A binder for this site on the DUF3293 domain-containing protein from Comamonas faced a mixed chemical problem. It had to cover a largely nonpolar patch of strands and loops, rich in proline and aliphatic side chains, while accommodating the charged residues of a neighbouring helix. All structures and binding effects described here, however reasonable, were computed rather than measured.

The target had this sequence: MIDNTGGPLFMTTLSPELRKAFEETQYHVLNQAPFILQLGQAQAALGALYQQHQTDCSCFITAFNPMGELLDKDENIERHAQLGRALGTAGFAALPAVAQHPANGWPAEPGFLVIGMGRDDAQRWAAQWEQLAVVWTSADMVPQLLETRVPGWMR

The starting design was a minibinder of 63 residues: MTLKEILRWYADFSLEPLKREREAGDDSLDENDPDVQQAIAVADALEREFGEPADEVYDIIRR

A model of the two together, with the target as the first chain:
Amino acid sequence: MIDNTGGPLFMTTLSPELRKAFEETQYHVLNQAPFILQLGQAQAALGALYQQHQTDCSCFITAFNPMGELLDKDENIERHAQLGRALGTAGFAALPAVAQHPANGWPAEPGFLVIGMGRDDAQRWAAQWEQLAVVWTSADMVPQLLETRVPGWMR
Amino acid sequence: MTLKEILRWYADFSLEPLKREREAGDDSLDENDPDVQQAIAVADALEREFGEPADEVYDIIRR
């Protein structure tokens, strides 16, 4: 059960400008050997992680700035810590990561590369944490933008 | 941002909650806490890869 609020069903809609911002963003994964994920670009470093964890997928998710709107710094820090604890309680391995757009002035957002989070789970977590999209990568190692599609109460 | 700048940013970010606990009078930070271990790991990476001193992290965590 992913929704016990009883609210109306919604879907998110990304503007062309916001979609472009996601496409230009670099997702720095702070692994022992750090690497960058970028939409549409294969990243071979994921192969070793998938083999190590016996999985075929991963998801970058942040708790920062829900709905794409700047939130107070202290609230963002608390949300980040809560997300990390929730991921651990759910049994996911997660690597520290930072989303950073190289040019548009949006503040860097810390988050997690969650190992083994399937596509449906990624959608549910994105909705629960009020994110417009997450970056999900299958066994093909090519990160894709996964727009949040959940019961419409997240719209 | 370069890798060095990202690591510095994340180190500062990771330290922020620890600094608040210290300012609130909590002098007994647990080095085994995963958050503390993560801050140490990032600081060590900065020092190892780029020669950045990690003094701030160690000052907060160890006495």

Its first helix supplied most of the modelled interface, laying Leu3, Ile6, Leu7, Trp9, Tyr10 and Phe13 against the target, with Met1 and Arg20 at either end of this row and Gln38 reaching in from the second helix. Each candidate was made from the current lead, initially this design, and compared with it. Substitutions always refer to the binder.

Arg20Leu, in the first helix, ranked far worse. The arginine had formed a salt bridge with target Asp74, and without it the binder could not be placed reliably. Leucine is shorter and uncharged, so the loss of this charge pairing was the likely cause.

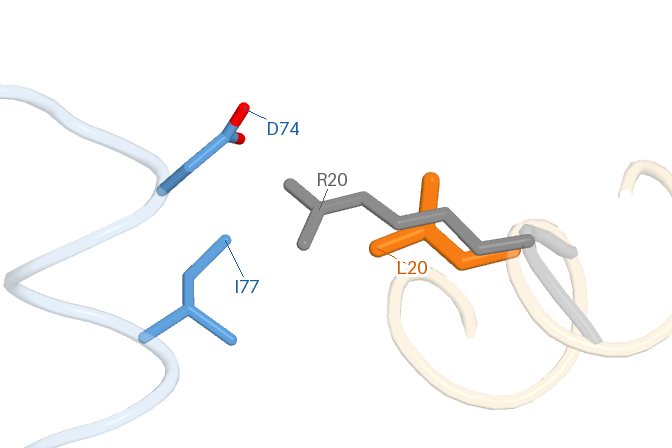
Arg20Leu is laid onto the earlier design's pose, with the old side chain in gray, the new one in orange and target Asp74 and Ile77 in blue. In every panel, a dashed line is a polar contact in that particular model; a bond that most other predictions lack is treated as absent in the text.

Met1Arg together with Tyr10Ile produced a large predicted loss. Met1 had rested on target Gln100 and made a backbone hydrogen bond to it, while Tyr10 had covered target Leu30, Pro96, Val98 and Pro110. No dependable arrangement emerged for the candidate. Isoleucine may have been too small to replace the ring, but the effects of the two substitutions could not be separated.

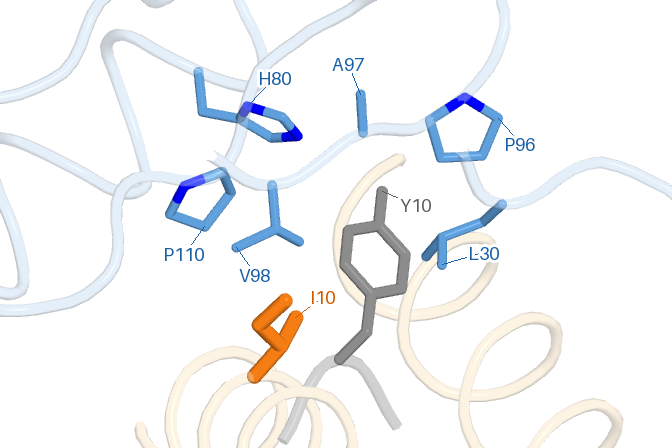
Tyr10Ile is shown with target Leu30, His80, Pro96, Ala97, Val98 and Pro110.

Trp9Leu came out behind in the prediction. The indole had spread from the first helix over target Val98, Ala108 and Pro110, whereas leucine left the binding mode uncertain. Since leucine is also nonpolar, this patch seemed to need a broad, flat side chain as well as hydrophobicity.

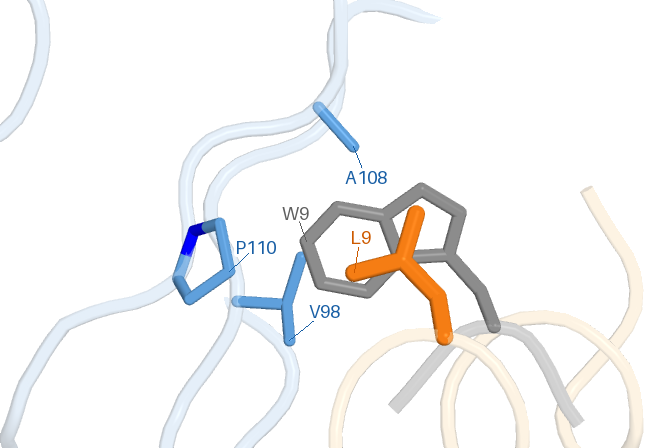
Trp9Leu is shown beside target Val98, Ala108 and Pro110.

Gln37Arg left the ranking essentially unchanged and was not kept. Neither side chain at this second-helix position engaged the target consistently, which probably explained why the added charge mattered so little.

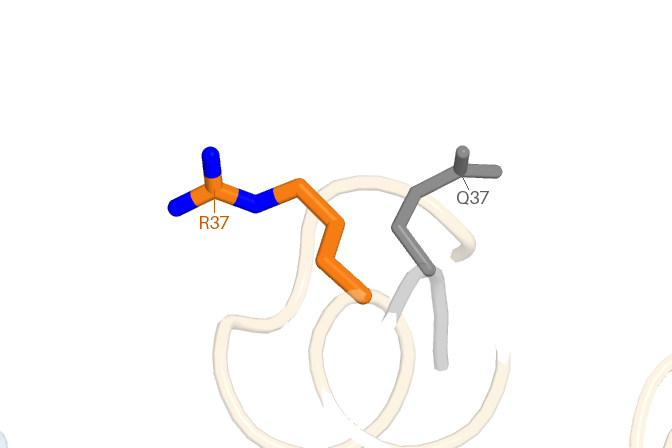
Gln37Arg is shown with no target residue near enough to be drawn.

Met1His was predicted to impair binding severely. Methionine, in the amino-terminal loop, had lain against target Gln100 with a backbone hydrogen bond, and the histidine candidate had no trustworthy placement. Histidine offers the same backbone groups, so its stiffer, more polar side chain may have been responsible, although so modest a contact hardly explained the size of the loss.

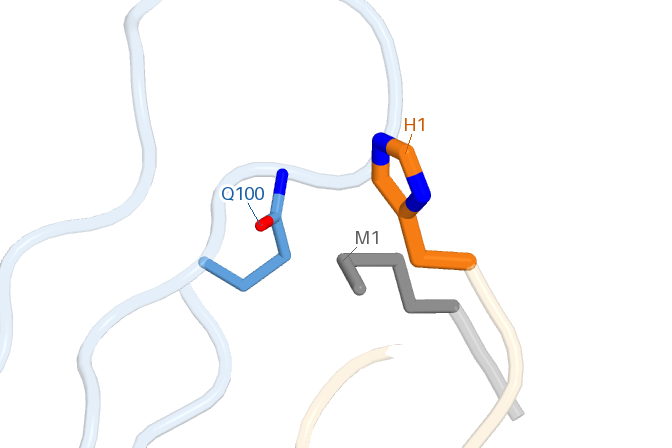
Met1His is shown next to target Gln100.

The candidate combining Tyr10Asn and Arg20Tyr fell far behind in the prediction. It gave up both the ring that had covered target Leu30, Pro96, Val98 and Pro110 and the charge that had paired with target Asp74, and its position on the target was unresolved. Either change could have done the damage.

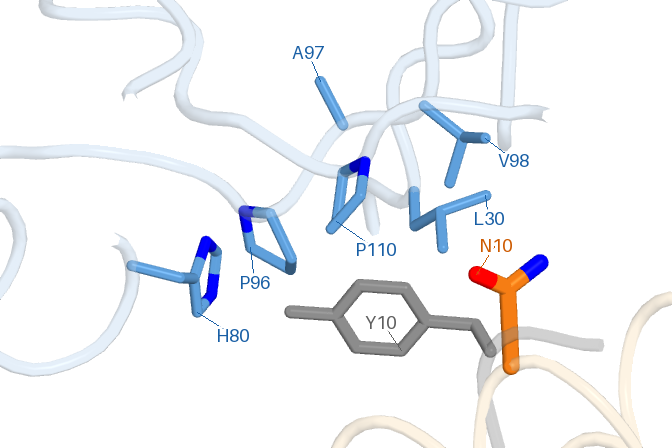
Tyr10Asn is laid onto the earlier design's pose, among target residues including Leu30, Pro96, Val98 and Pro110.

Leu3Glu ranked level with the current lead. Near the start of the first helix, glutamate preserved the contact that leucine had made with target Pro34 and added a hydrogen bond to target His28. The cost of partly desolvating a carboxylate may have offset that bond. Leucine was retained.

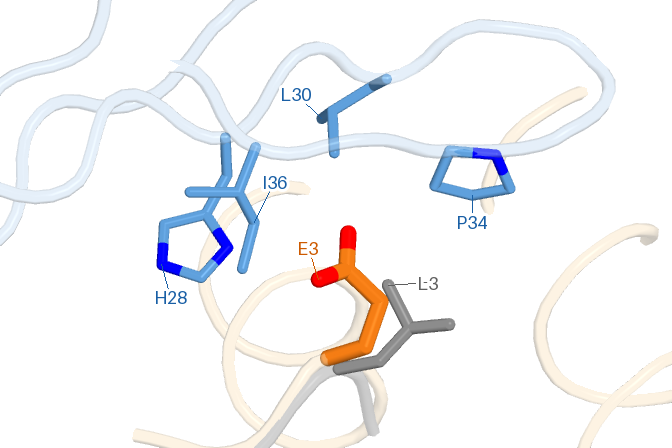
Leu3Glu is shown with target His28, Leu30, Pro34 and Ile36.

Trp9Ala was expected to reduce affinity greatly. A methyl group could not span target Val98, Ala108 and Pro110 as the indole had, and no convincing complex was obtained. The loss exceeded that with leucine, consistent with a penalty that grew as more of this patch was uncovered.

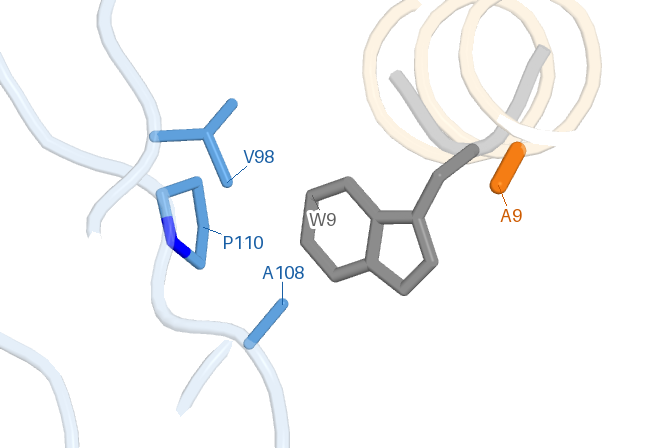
Trp9Ala is laid onto the earlier design's pose beside target Val98, Ala108 and Pro110.

With Ile6Asn, the design ranked far worse. Isoleucine had projected from the first helix toward target His28, Val98 and Gln100, whereas the asparagine candidate found no well-defined position. An amide was probably a poor partner for the valine, and asparagine's low helix propensity may have added to the cost.

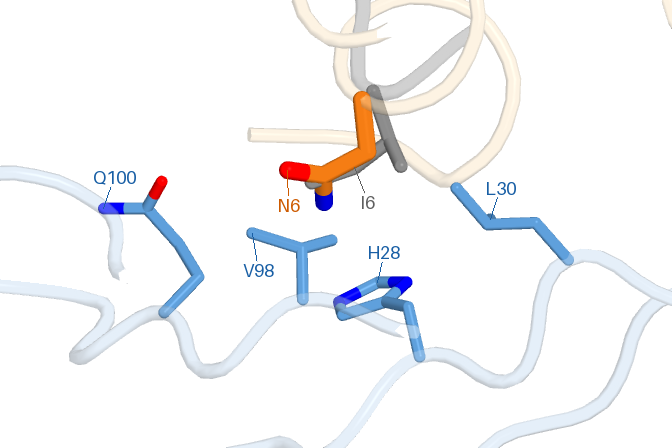
Ile6Asn is shown among target His28, Leu30, Val98 and Gln100.

Trp9Tyr and Pro17Ile, introduced together, gave a predicted gain, and this candidate became the current lead. Tyrosine kept target Pro110, though in this model it no longer covered target Val98 and Ala108. Where Pro17 had only grazed target Ile77, isoleucine settled against both Ile77 and Ala81. Elsewhere, binder Tyr10 gained contact with target Ala97 and a hydrogen bond to the backbone of target Gly111, and binder Arg20 reached target Ile77. Binder Met1 lost its backbone hydrogen bond, and binder Gln38 left target Pro96. Replacing a proline within a helix while adding nonpolar surface was a plausible benefit, but neither substitution was tested alone.

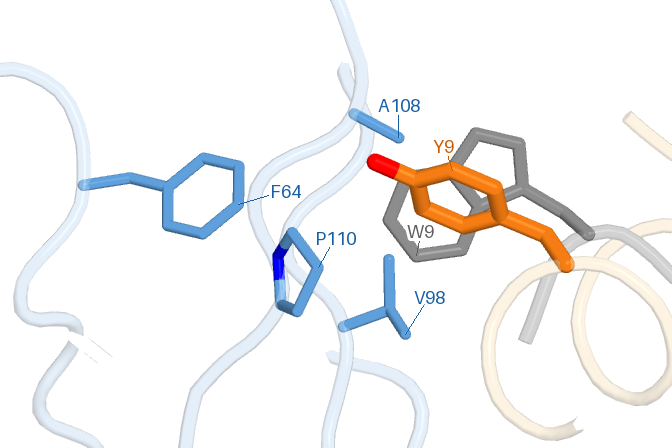
Trp9Tyr is shown with target Phe64, Val98, Ala108 and Pro110.

Gln38Asn came out ahead in the prediction and was carried forward. In the preceding lead, the glutamine had been hydrogen-bonded to target His80; asparagine, shorter by a methylene, lay against target Pro96 instead. Binder Tyr9 gained contact with target Val98, while binder Tyr10 lost target Ala97 and its hydrogen bonds to target His80 and Gly111. The shorter amide may have let the helices sit more comfortably on the nonpolar patch, outweighing those bonds.

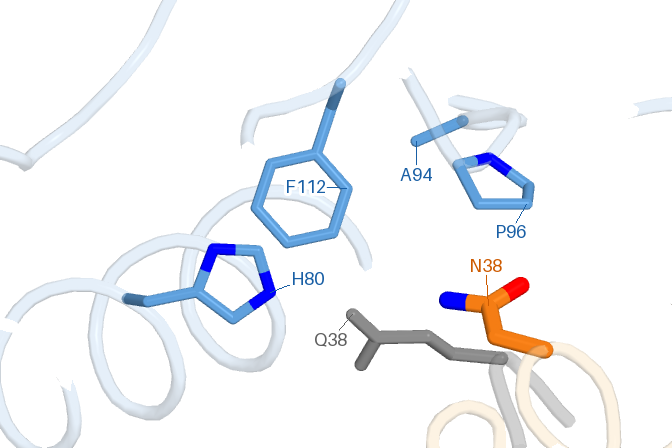
Gln38Asn is shown near target His80, Ala94, Pro96 and Phe112.

Tyr9Phe with Tyr10Phe made no appreciable difference to predicted binding, and both tyrosines stayed. Phe9 still covered target Val98, Ala108 and Pro110, and Phe10 still covered target Leu30, Pro96, Val98 and Pro110, although the hydrogen bond that Tyr9 had by then formed to the Ala108 backbone disappeared. Binder Glu16 gained contact with target Ile77 as binder Val42 lost target Pro96. The rings therefore appeared to matter more than their hydroxyl groups.

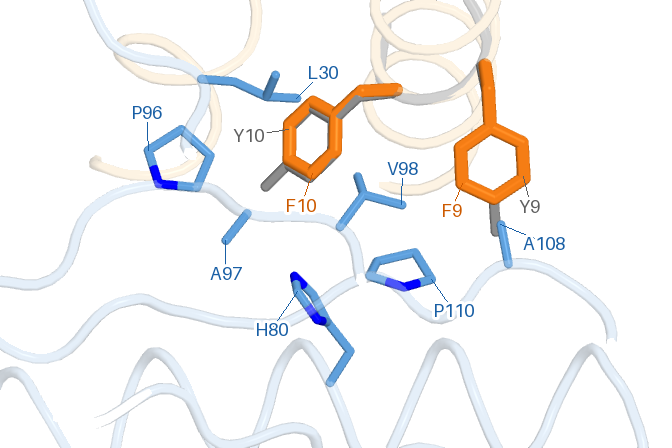
Tyr9Phe and Tyr10Phe are shown with target residues including Leu30, Pro96, Val98, Ala108 and Pro110.

Ile6Val ranked about the same and was not adopted. Valine maintained isoleucine's contacts with target His28, Leu30 and Val98 but fell short of target Gln100. Set beside the asparagine result, this suggested that a branched, nonpolar side chain mattered more here than its exact length.

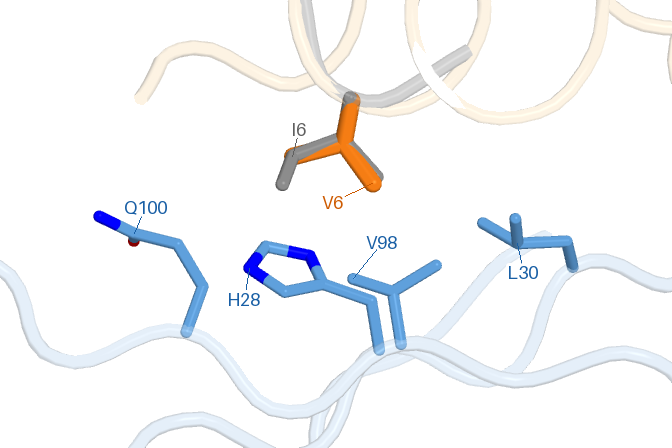
Ile6Val is shown among target His28, Leu30, Val98 and Gln100.

Asn38Ile brought a large predicted loss. Isoleucine touched target Pro96 just as asparagine had. Binder Tyr10 recovered target Ala97 and its hydrogen bonds to target His80 and Gly111, while binder Ile6 lost target Gln100 and binder Val42 lost target Leu30. A branched, nonpolar residue may have altered how the second helix sat, but these small changes did not account for so large an effect.

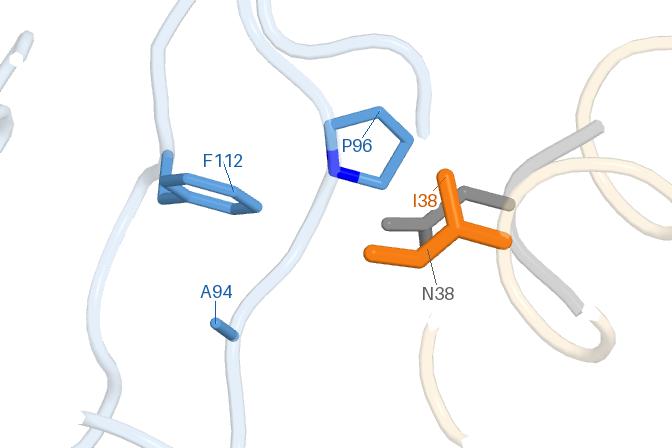
Asn38Ile is shown beside target Ala94, Pro96 and Phe112.

Ile17Gly was predicted to impair binding. In the current lead, isoleucine only brushed target Ile77 and His80, and glycine made no lasting contact. The binder also shifted: its Met1 moved from target Gln100 to target Phe64, Lys73 and Ile77, and its Leu3 and Ile6 left target Pro34 and His28, respectively. Glycine may have loosened the first helix as well as removing a side chain that helped to position it.

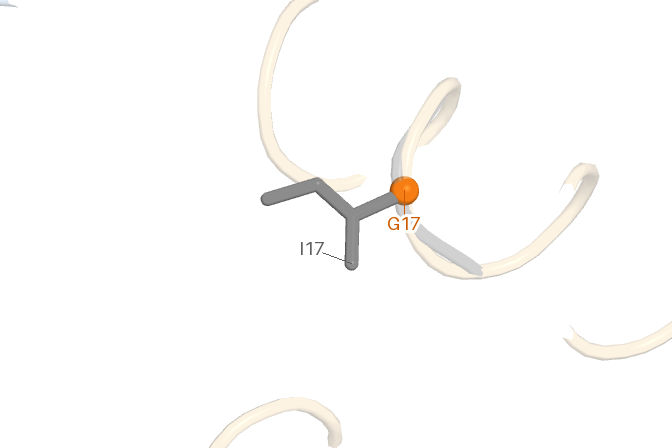
Ile17Gly is shown with the old binder laid onto the new pose and no target residue near enough to be drawn.

The Asn38Tyr candidate ranked far worse. Its ring extended the contact with target Pro96 to target Ala94 and Phe112. Binder Tyr10 regained target Ala97 and its hydrogen bond to target His80, and binder Asp35 formed a salt bridge with target Arg85, but binder Tyr9 lost target Val98. The added contacts gave no hint of the outcome. Since glutamine, isoleucine and tyrosine all trailed asparagine, the position seemed to suit a compact polar residue.

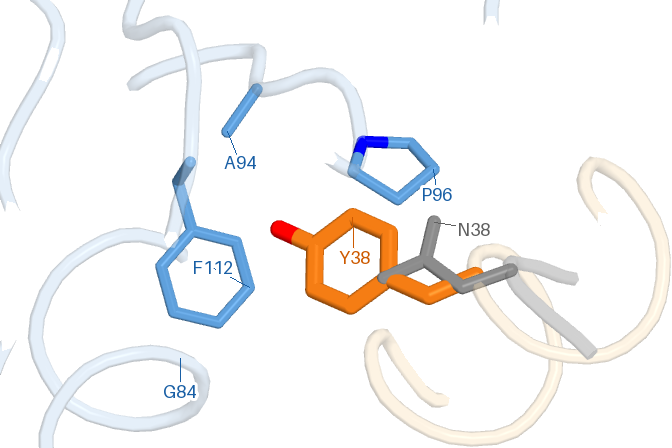
Asn38Tyr is shown with target Gly84, Ala94, Pro96 and Phe112.

Glu49Tyr was expected to enhance affinity and entered the current lead. Glutamate, in the second helix, had made no persistent contact, whereas tyrosine lay against target Pro34 and hydrogen-bonded to the backbone of target Gln32. Binder Arg48 gave up its own bond to that backbone. The advantage plausibly came from placing an aromatic face on a proline ring while still providing the loop with a polar partner.

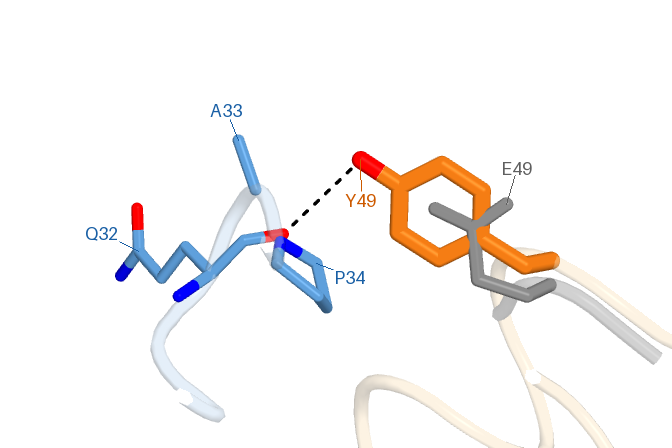
Glu49Tyr is shown alongside target Gln32, Ala33 and Pro34.

Asp35Leu was predicted to improve binding and was kept. Aspartate had lacked a regular partner, but leucine reached from the second helix to target Ala81 and Phe112. Binder Ile17 gained contact with target His80, the binder's own Pro34 met target Gly88, and binder Glu21 formed a salt bridge with target Arg85. Binder Arg20 lost its close packing against target Asp74, though their salt bridge remained. Exchanging a carboxylate for a hydrocarbon probably allowed more of the target's nonpolar surface to be buried.

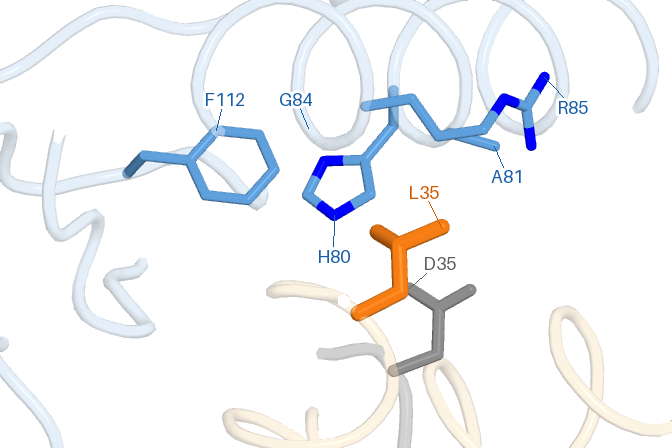
Asp35Leu is shown with target His80, Ala81, Gly84, Arg85 and Phe112.

Ala45Leu came out roughly even in the prediction, leaving the current lead in place. Alanine, on the second helix, had scarcely reached target Asn31, whereas leucine met target Leu30, Gln32 and Pro34, and binder Arg20 again lay against target Asp74. However, binder Leu35 lost target Phe112 and binder Asn38 lost target Leu95. Contact gained on one part of the helix was apparently paid for on another.

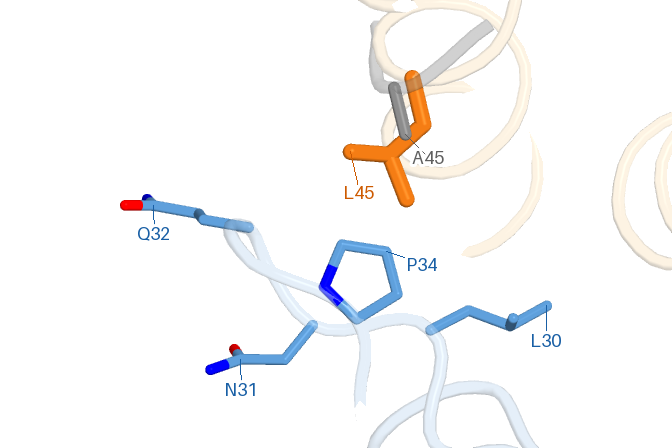
Ala45Leu is shown near target Leu30, Asn31, Gln32 and Pro34.

The best design overall carried Trp9Tyr, Pro17Ile, Asp35Leu, Gln38Asn and Glu49Tyr. It ranked far better than the starting design, and its interface was predicted with confidence.

Its sequence was: MTLKEILRYYADFSLEILKREREAGDDSLDENDPLVQNAIAVADALERYFGEPADEVYDIIRR

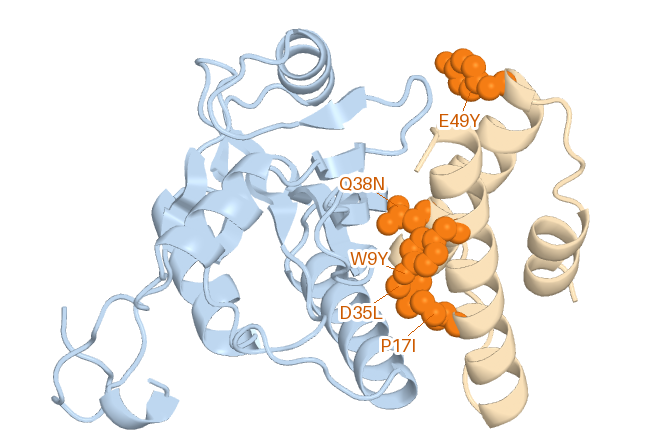
The whole final complex is shown with the target in pale blue, the binder in pale orange and the side chains that differ from the start as orange spheres.

Taken together, the predictions favored a first helix with aromatic rings at positions 9 and 10, covering target Leu30, Pro96, Val98, Ala108 and Pro110; tyrosine and phenylalanine served about equally well. Beside them, position 6 suited a branched hydrophobic residue, and Phe13, which was never varied, lay against target Phe64, Ile77, His80 and Pro110. Methionine was preferred to histidine at position 1, and isoleucine to glycine at position 17. Along the target helix, binder Arg20, Glu16 and Glu21 paired with target Asp74, Lys73 and Arg85, respectively, although only the arginine was tested by substitution.

On the second helix, the predictions favored leucine at position 35 against target Ala81 and Phe112, a compact asparagine at position 38 on target Pro96, where it ultimately also bonded to the backbone of target Ala94, and tyrosine at position 49 against the target loop at Gln32 and Pro34. They argued against aliphatic replacements for the ring at position 9, an amide at position 6, removal of the charge at position 20, and branched or bulky residues at position 38. Additional contacts alone were an unreliable guide to predicted affinity, which seemed to depend on each side chain suiting its patch without unsettling the rest of the interface.